# Substitutions at a nanobody's interface with a Corynebacterium protein

The target is a molybdopterin dinucleotide-binding domain-containing protein from Corynebacterium.

Target sequence: MGLLSRARQLLGLGHTPLVDFPDRFEPLDVDKLEVHTAKLSPDTEEKMVIVTTSAAALDRIAAGGAVQLRREGERDVTFVPVEREAVPVLDPKLGWIIPITPATAKELAELPKGPGEHELSALHLGLIVE

Starting nanobody, numbered sequentially rather than by an antibody scheme: QVQLVESGGGLAQAGGSLRLSCAASGRTSSINVMAWFRQPPGKEREFVAAGTWSGGSTYYADSVKGRFTISRDNAKNTVYLQMNSLKPEDTAVYYCAAATGYISTESEEYDYWGQGTQVTVSS

Folding the sequences together gives this model.
Amino acid sequence: MGLLSRARQLLGLGHTPLVDFPDRFEPLDVDKLEVHTAKLSPDTEEKMVIVTTSAAALDRIAAGGAVQLRREGERDVTFVPVEREAVPVLDPKLGWIIPITPATAKELAELPKGPGEHELSALHLGLIVE
Amino acid sequence: QVQLVESGGGLAQAGGSLRLSCAASGRTSSINVMAWFRQPPGKEREFVAAGTWSGGSTYYADSVKGRFTISRDNAKNTVYLQMNSLKPEDTAVYYCAAATGYISTESEEYDYWGQGTQVTVSS
């Protein structure tokens, strides 16, 4: 927790982090891109967002810049660097906006290569690598 | 079930301010996302702003960025929309909505809705 985070907390009169679509991002065409939503369990209405993509895309997201994954027939998925945890956003015009903290980017960089299913530390976010 | 009640609408001059409130009651532990939509006269309902109870996220429509601020008081289960620099184009019925999991700008992604509060901005 940095000094800027404490300052905002002290000044925060209900203030929350802004998730915004980035002005600049790296577009990346991928051969695997799907997004599904699922309940965390039968006993909750809380949902998680599960992104399926390739290991090569993961490396690009883990590098810490804004990256937009694209696949014909699928909504675009834009990963956006943020300082604090935030939830995914679905916008019909922009597709999915997935916030990624530096901690989550590091987590992505440390994932095993190859296929796998991963529940990330990010709020309500899952990842399937194929 | 969750019930949502909006308040704070009314008449404002262009350039003025209003603060809307949305009080949530019932089984509020089943929701995570609170959003504001609006329906201008003769137009479809459109997304305005959304935020989470957890405080992790806010998201705004381009038309209101920098002018409107969503905030919350979790002790009161209440979400606010501070509307500054109002324009005649902001005239609409404003609705509070709630869902789980993620923010969406699509109204069909929201399970609970308030009755709406009228905001009128004159020139």

All structures and effects on binding described here are computed, not measured.

## The CDR2 turn

Q: The starting nanobody is the first parent. Its Gly56 only grazes target Pro17 and Ala86. What does lysine in place of Gly56 do?

A: The substitution is predicted to diminish binding and is dropped. The variant cannot be placed reliably on the target, so its contacts are unknown. The turn may need glycine's small size or backbone freedom.

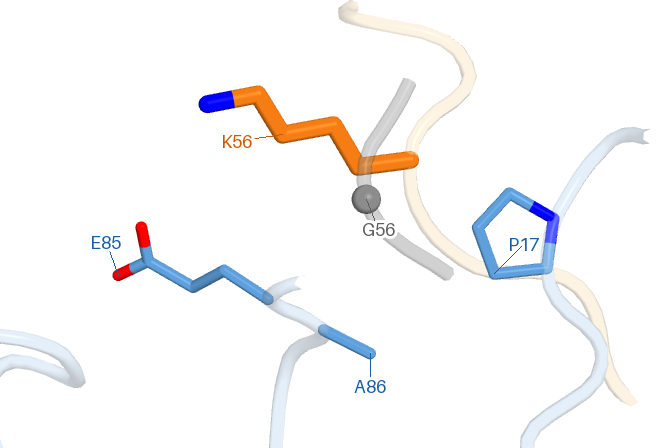
Lysine in place of Gly56 near target Pro17, Glu85 and Ala86, with the old residue gray, the new one orange and the target's residues blue. The close-ups each come from a single predicted structure, whose polar contacts are dashed; some don't hold up in repeat predictions, and the text doesn't count them.

Q: Binder Ser54 has no consistent contact with the target. What about valine in place of Ser54?

A: Predicted affinity is lower, and the parent stays. Valine finds no lasting partner either, so the contacts do not explain the loss.

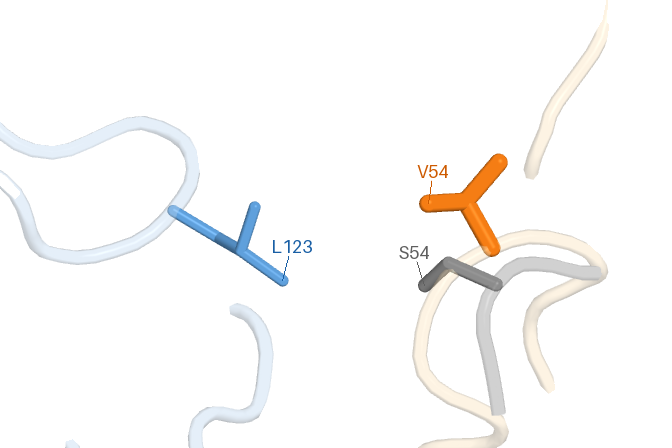
Valine in place of Ser54, shown with target Leu123.

Q: Binder Gly55 brushes target Arg84. How does phenylalanine in place of Gly55 fare?

A: The predicted effect is negative, so glycine is kept. The ring rests against target Glu85, but this contact may not repay the cost of restricting a flexible turn.

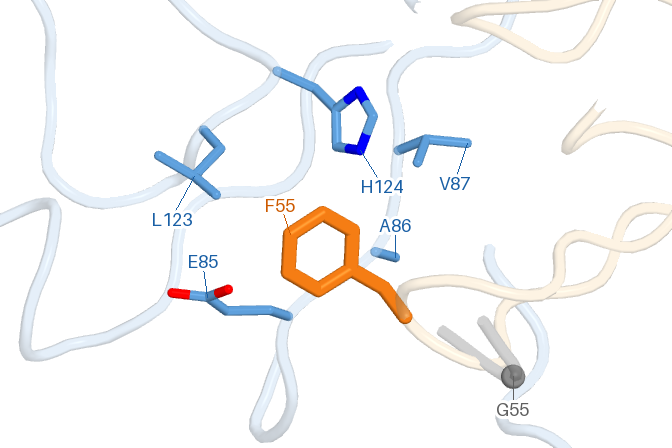
Phenylalanine in place of Gly55 near target Glu85, Ala86 and Val87, with the old binder laid onto the new pose.

## CDR3 and position 57

Q: Binder Tyr102, in CDR3, sits against target Thr37, Val49, Pro88, Leu90 and Trp96. What follows from isoleucine in place of Tyr102?

A: By the model, the variant is less likely to bind, and it is set aside. Isoleucine keeps target Thr37, Val49 and Trp96 but loses Pro88 and Leu90. The binder shifts, gaining a salt bridge from its Asp62 to target Lys93 while its Ser57 and Thr58 each lose a hydrogen bond. A smaller, branched side chain probably covers this largely nonpolar patch less well than a ring.

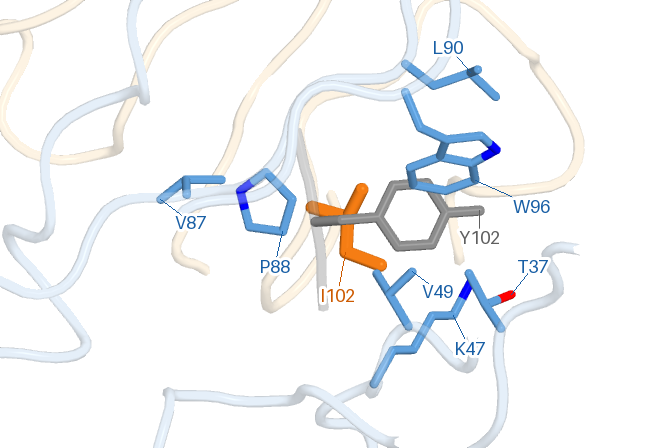
Isoleucine in place of Tyr102 among target Thr37, Val49, Pro88, Leu90 and Trp96.

Q: Binder Ser57 touches target Ala86 and hydrogen-bonds to the backbone of Val87. Binder Thr105 touches target Asp91 and shares a backbone hydrogen bond with Leu90. What happens with histidine in place of Ser57 and lysine in place of Thr105?

A: The pair is predicted to be strongly deleterious and is discarded. No dependable pose emerges. Histidine may crowd a site where serine approaches the target backbone, but either substitution could be responsible.

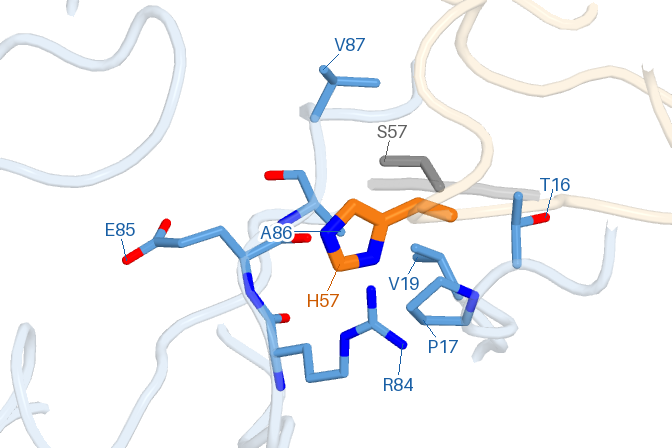
Histidine in place of Ser57 near target Ala86 and Val87, with the variant laid onto the parent's pose.

Q: Binder Glu106 forms a salt bridge with target Arg75 and touches Pro92. What comes of isoleucine in place of Glu106, together with lysine in place of Ser57, the residue beside target Ala86 and Val87?

A: Predicted affinity is far lower, and the parent stands. The binder's placement is again uncertain. Isoleucine cannot form the salt bridge, and lysine may be too large for position 57; this step does not separate the two.

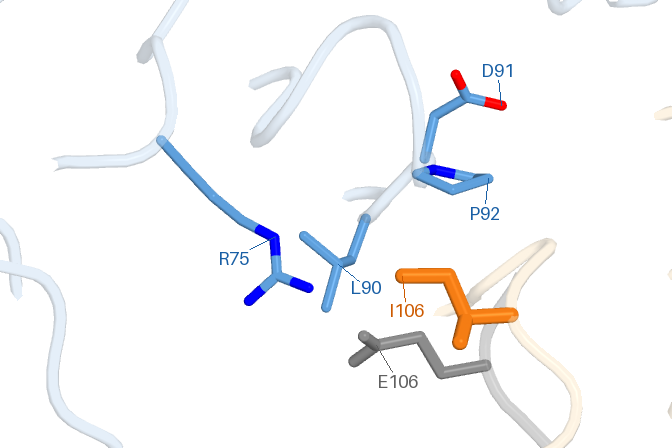
Isoleucine in place of Glu106 near target Arg75, Leu90, Asp91 and Pro92.

## CDR3 facing target Met48 and Trp96

Q: Binder Gly101 lightly contacts target Lys47, Val87, Pro88 and His124, while binder Tyr102 occupies the patch around target Trp96. What is the effect of tyrosine in place of Gly101 and phenylalanine in place of Tyr102?

A: Together they are predicted to boost binding greatly, and this design becomes the parent. Tyr101 lies against target Glu46, Met48 and His124. Phe102 keeps target Thr37, Val49, Pro88 and Trp96, gives up Leu90, and adds Lys47 and Met48.

The pose shifts: binder Arg27 pairs with target Glu45, binder Asp62 hydrogen-bonds to the backbone of target Thr16, and some CDR2 contacts disappear. Broader packing around target Met48 may explain the gain, though this step alone cannot divide the credit.

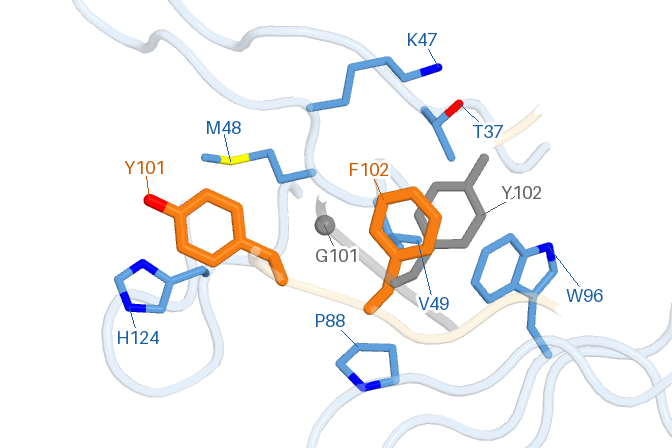
Tyrosine in place of Gly101 and phenylalanine in place of Tyr102, with target Lys47, Met48, Trp96 and His124.

Q: The parent's Phe102 touches target Thr37, Lys47, Met48, Val49, Pro88 and Trp96. With binder Tyr101 retained, what does tyrosine in place of Phe102 do?

A: The predicted effect is strongly negative, so phenylalanine stays. Tyrosine regains target Leu90 but loses Lys47, Met48 and Val49. The binder moves, forming backbone hydrogen bonds through its Thr58 and losing the Arg27 salt bridge. The only chemical difference is a hydroxyl, which may be hard to accommodate in this nonpolar site. Phenylalanine therefore matters in its own right, at least beside Tyr101.

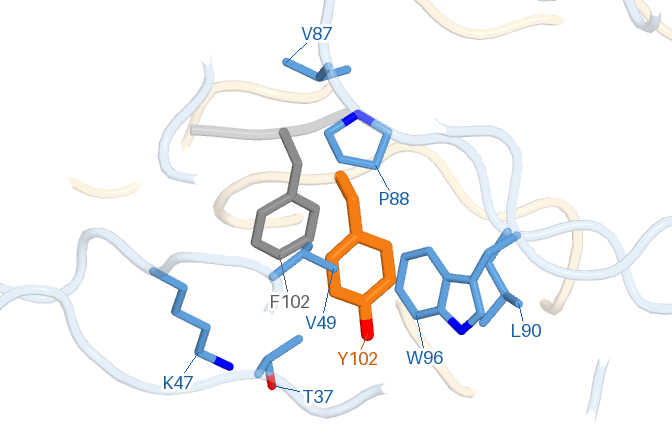
Tyrosine in place of Phe102 among target Thr37, Val49, Pro88, Leu90 and Trp96.

Q: Binder Tyr101 contacts target Glu46, Met48 and His124, and binder Glu109 touches and hydrogen-bonds to target Thr37. How do aspartate in place of Tyr101 and leucine in place of Glu109 fare?

A: The combination is predicted to be roughly neutral, and the parent is retained. Asp101 keeps only target His124, while Leu109 reaches target Trp96. Binder Phe102 loses some packing, and binder Asp111 settles against target Lys47. Leucine's nonpolar contact might offset the losses, or the ring at position 101 might contribute little.

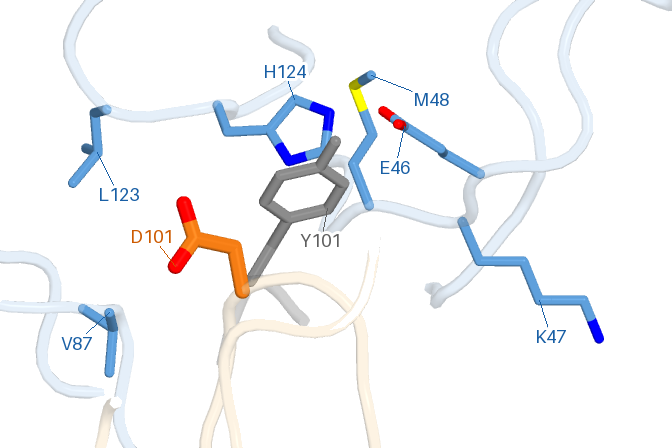
Aspartate in place of Tyr101 near target Glu46, Met48 and His124.

## The flanks of CDR3

Q: In this parent, Glu106 pairs with target Arg75 and leans on Leu90. What about methionine in place of Glu106?

A: The substitution is predicted to be deleterious and is not kept. Methionine touches target Leu90 and Pro92, but the salt bridge is gone. Opposite arginine, a negative charge seems worth more than extra nonpolar contact.

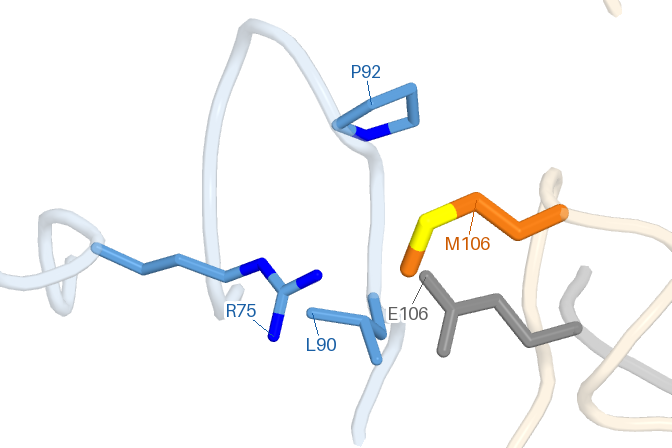
Methionine in place of Glu106 beside target Arg75, Leu90 and Pro92.

Q: Binder Thr100 touches target Glu46, and binder Asp111 forms a salt bridge with target Lys47. What results from tyrosine in place of Thr100 and glutamine in place of Asp111?

A: This variant is much less likely to bind, by the model, and neither substitution is kept. Tyr100 contacts target Glu45 and Glu46, and Gln111 also meets Glu45. The pose shifts, and the salt bridges from binder positions 27 and 111 are lost. Losing these charge pairs is a plausible cause, with each substitution's share unknown.

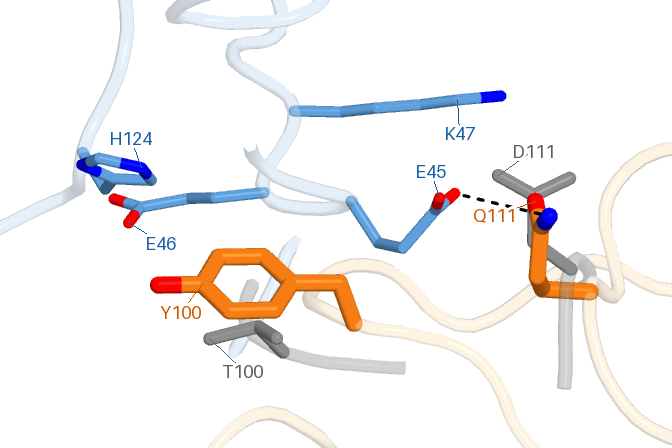
Tyrosine in place of Thr100 and glutamine in place of Asp111, with target Glu45, Glu46 and Lys47.

Q: Binder Thr105 touches target Leu18 and Pro92, and hydrogen-bonds to the backbone of target Leu90 through both its own backbone and its side chain. What does isoleucine in place of Thr105 do?

A: Predicted affinity is higher, making this variant the new parent. Isoleucine preserves the backbone hydrogen bond and nestles against target Leu90 and Pro92. It is branched like threonine, and its greater nonpolar surface apparently outweighs the lost hydroxyl bond.

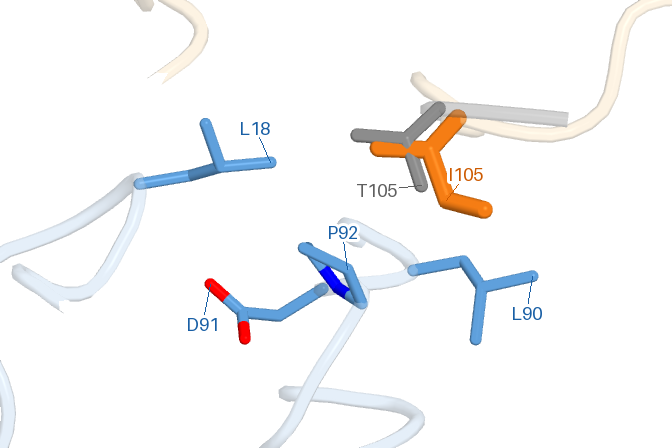
Isoleucine in place of Thr105 near target Leu18, Leu90, Asp91 and Pro92.

Q: Binder Thr100 and Tyr101 both touch target Glu46, and the tyrosine also reaches target Met48 and His124. What happens with valine in place of Thr100 and leucine in place of Tyr101?

A: The pair is predicted to diminish binding sharply and is dropped. Val100 still meets target Glu46, while Leu101 keeps only Met48 and His124. Binder Arg27 loses its salt bridges to target Glu45 and Glu46. Purely nonpolar side chains may suit this acidic loop poorly, though neither substitution is tested alone.

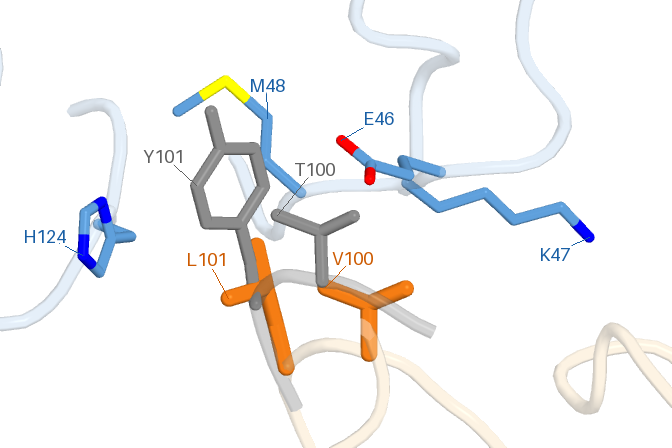
Valine in place of Thr100 and leucine in place of Tyr101, with target Glu46, Met48 and His124.

## Position 59 and the middle of CDR3

Q: Binder Tyr59, in CDR2, rests on target Leu18, Val19 and Val89. How does arginine in place of Tyr59 fare?

A: Predicted affinity is much lower, so tyrosine remains. Arginine keeps target Val89 and gains a salt bridge with Asp91, but leaves Leu18 and Val19. In the shifted pose, binder Arg27 loses its salt bridges and binder Asp111 approaches the like-charged target Glu45. The new charge pair probably cannot replace the ring's hydrophobic packing.

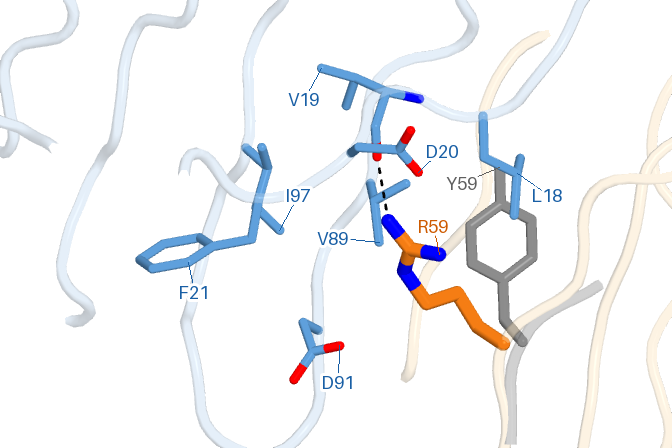
Arginine in place of Tyr59 near target Leu18, Val19, Val89 and Asp91, with the old binder laid onto the new pose.

Q: Binder Thr100 contacts target Glu46, and binder Ser104 contacts target Leu90. What follows from leucine in place of Thr100 and alanine in place of Ser104?

A: The predicted effect is large and negative, leaving the parent unchanged. Both new residues keep those partners, so their own contacts do not explain the result. Binder Arg27 again loses its salt bridges. The removed hydroxyls might help to shape CDR3.

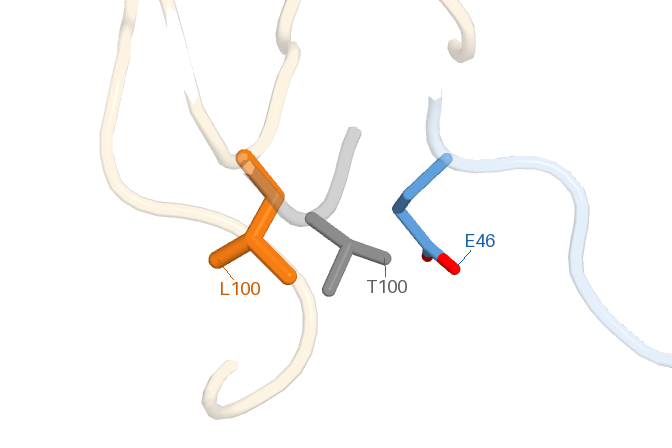
Leucine in place of Thr100 beside target Glu46.

Q: Binder Phe102 spans the patch around target Met48 and Trp96, while binder Ile105 lies against target Leu90 and Pro92. What about valine in place of Phe102 and valine in place of Ile105?

A: By the model, this design is far less likely to bind, and it is discarded. Val102 reaches only target Val49 and Trp96. Val105 keeps its backbone hydrogen bond and target Pro92 but no longer packs against Leu90. Binder Arg27 loses its salt bridges too. Either valine, or both, may be too small for its site.

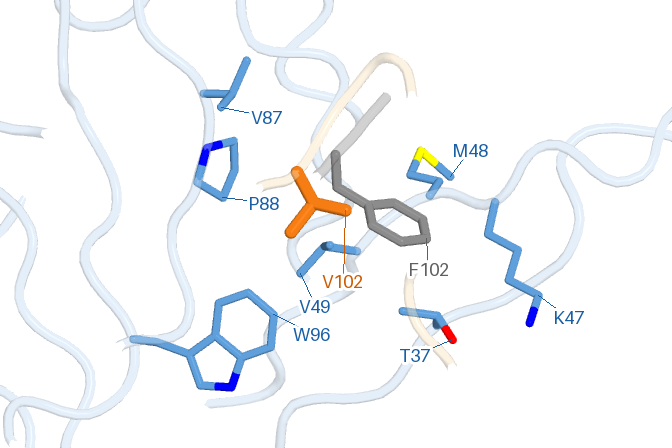
Valine in place of Phe102 among target Met48, Val49, Pro88 and Trp96.

Q: The ring of binder Phe102 meets target Thr37, Lys47, Met48, Val49, Pro88 and Trp96. What does methionine in place of Phe102 do?

A: It is predicted to be highly deleterious, and the parent stays. Methionine holds target Val49, Pro88 and Trp96 but loses the rest, and binder Arg27 parts from the target glutamates. Hydrophobicity alone seems insufficient: the site appears to prefer a broad, flat ring without a hydroxyl.

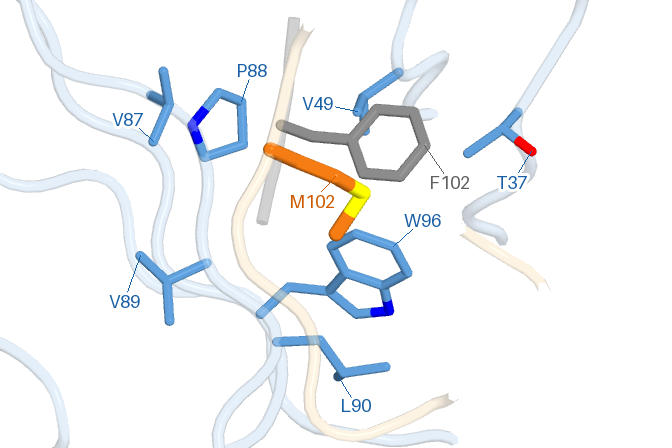
Methionine in place of Phe102 among target Thr37, Val49, Pro88 and Trp96.

Q: Binder Tyr59 covers target Leu18, Val19 and Val89, and binder Ser104 touches target Leu90. What comes of aspartate in place of Tyr59 and proline in place of Ser104?

A: These substitutions are predicted to diminish binding greatly and are not adopted. The model gives no trustworthy pose. Aspartate would bring charge to a nonpolar patch, and proline could distort the stretch that pairs with the target backbone; either might account for the loss.

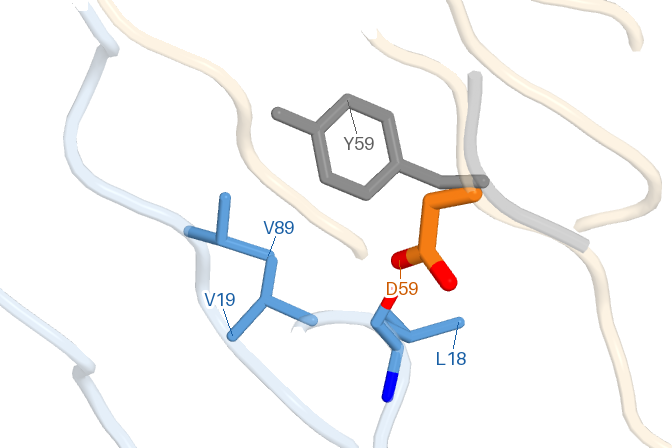
Aspartate in place of Tyr59 near target Leu18, Val19 and Val89, with the variant laid onto the parent's pose.

## The whole interface

The best design carries tyrosine in place of Gly101, phenylalanine in place of Tyr102 and isoleucine in place of Thr105. Its predicted affinity is far higher than the starting nanobody's, and its interface is modelled with confidence.

Final sequence: QVQLVESGGGLAQAGGSLRLSCAASGRTSSINVMAWFRQPPGKEREFVAAGTWSGGSTYYADSVKGRFTISRDNAKNTVYLQMNSLKPEDTAVYYCAAATYFISIESEEYDYWGQGTQVTVSS

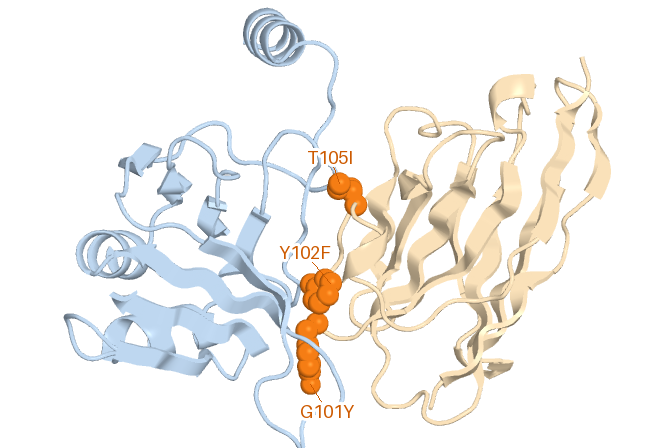
The final complex, with the target pale blue, the binder pale orange and the side chains that differ from the start as orange spheres.

The predictions favor a CDR3 whose backbone, at Ile103 and Ile105, pairs with the target's at Pro88 and Leu90, with nonpolar side chains packed alongside. The clearest preference is for phenylalanine at binder position 102, against target Val49 and Trp96. Isoleucine is favored at 105, and tyrosine at 59 over target Leu18, Val19 and Val89. Tyrosine fits at 101, though its own contribution is unresolved.

Around this core, the favored design matches charges: binder Glu106 with target Arg75, binder Arg27 with target Glu45 and Glu46, and binder Glu109 and Asp111 with target Lys47. Of these, only Glu106 is tested alone.

The predictions disfavor a hydroxyl or a non-aromatic side chain at binder position 102, charge at 59, loss of the acid at 106, and larger residues at 54 to 56. They also lean toward keeping the small polar Ser57, Thr100 and Ser104, although that evidence comes only from paired substitutions.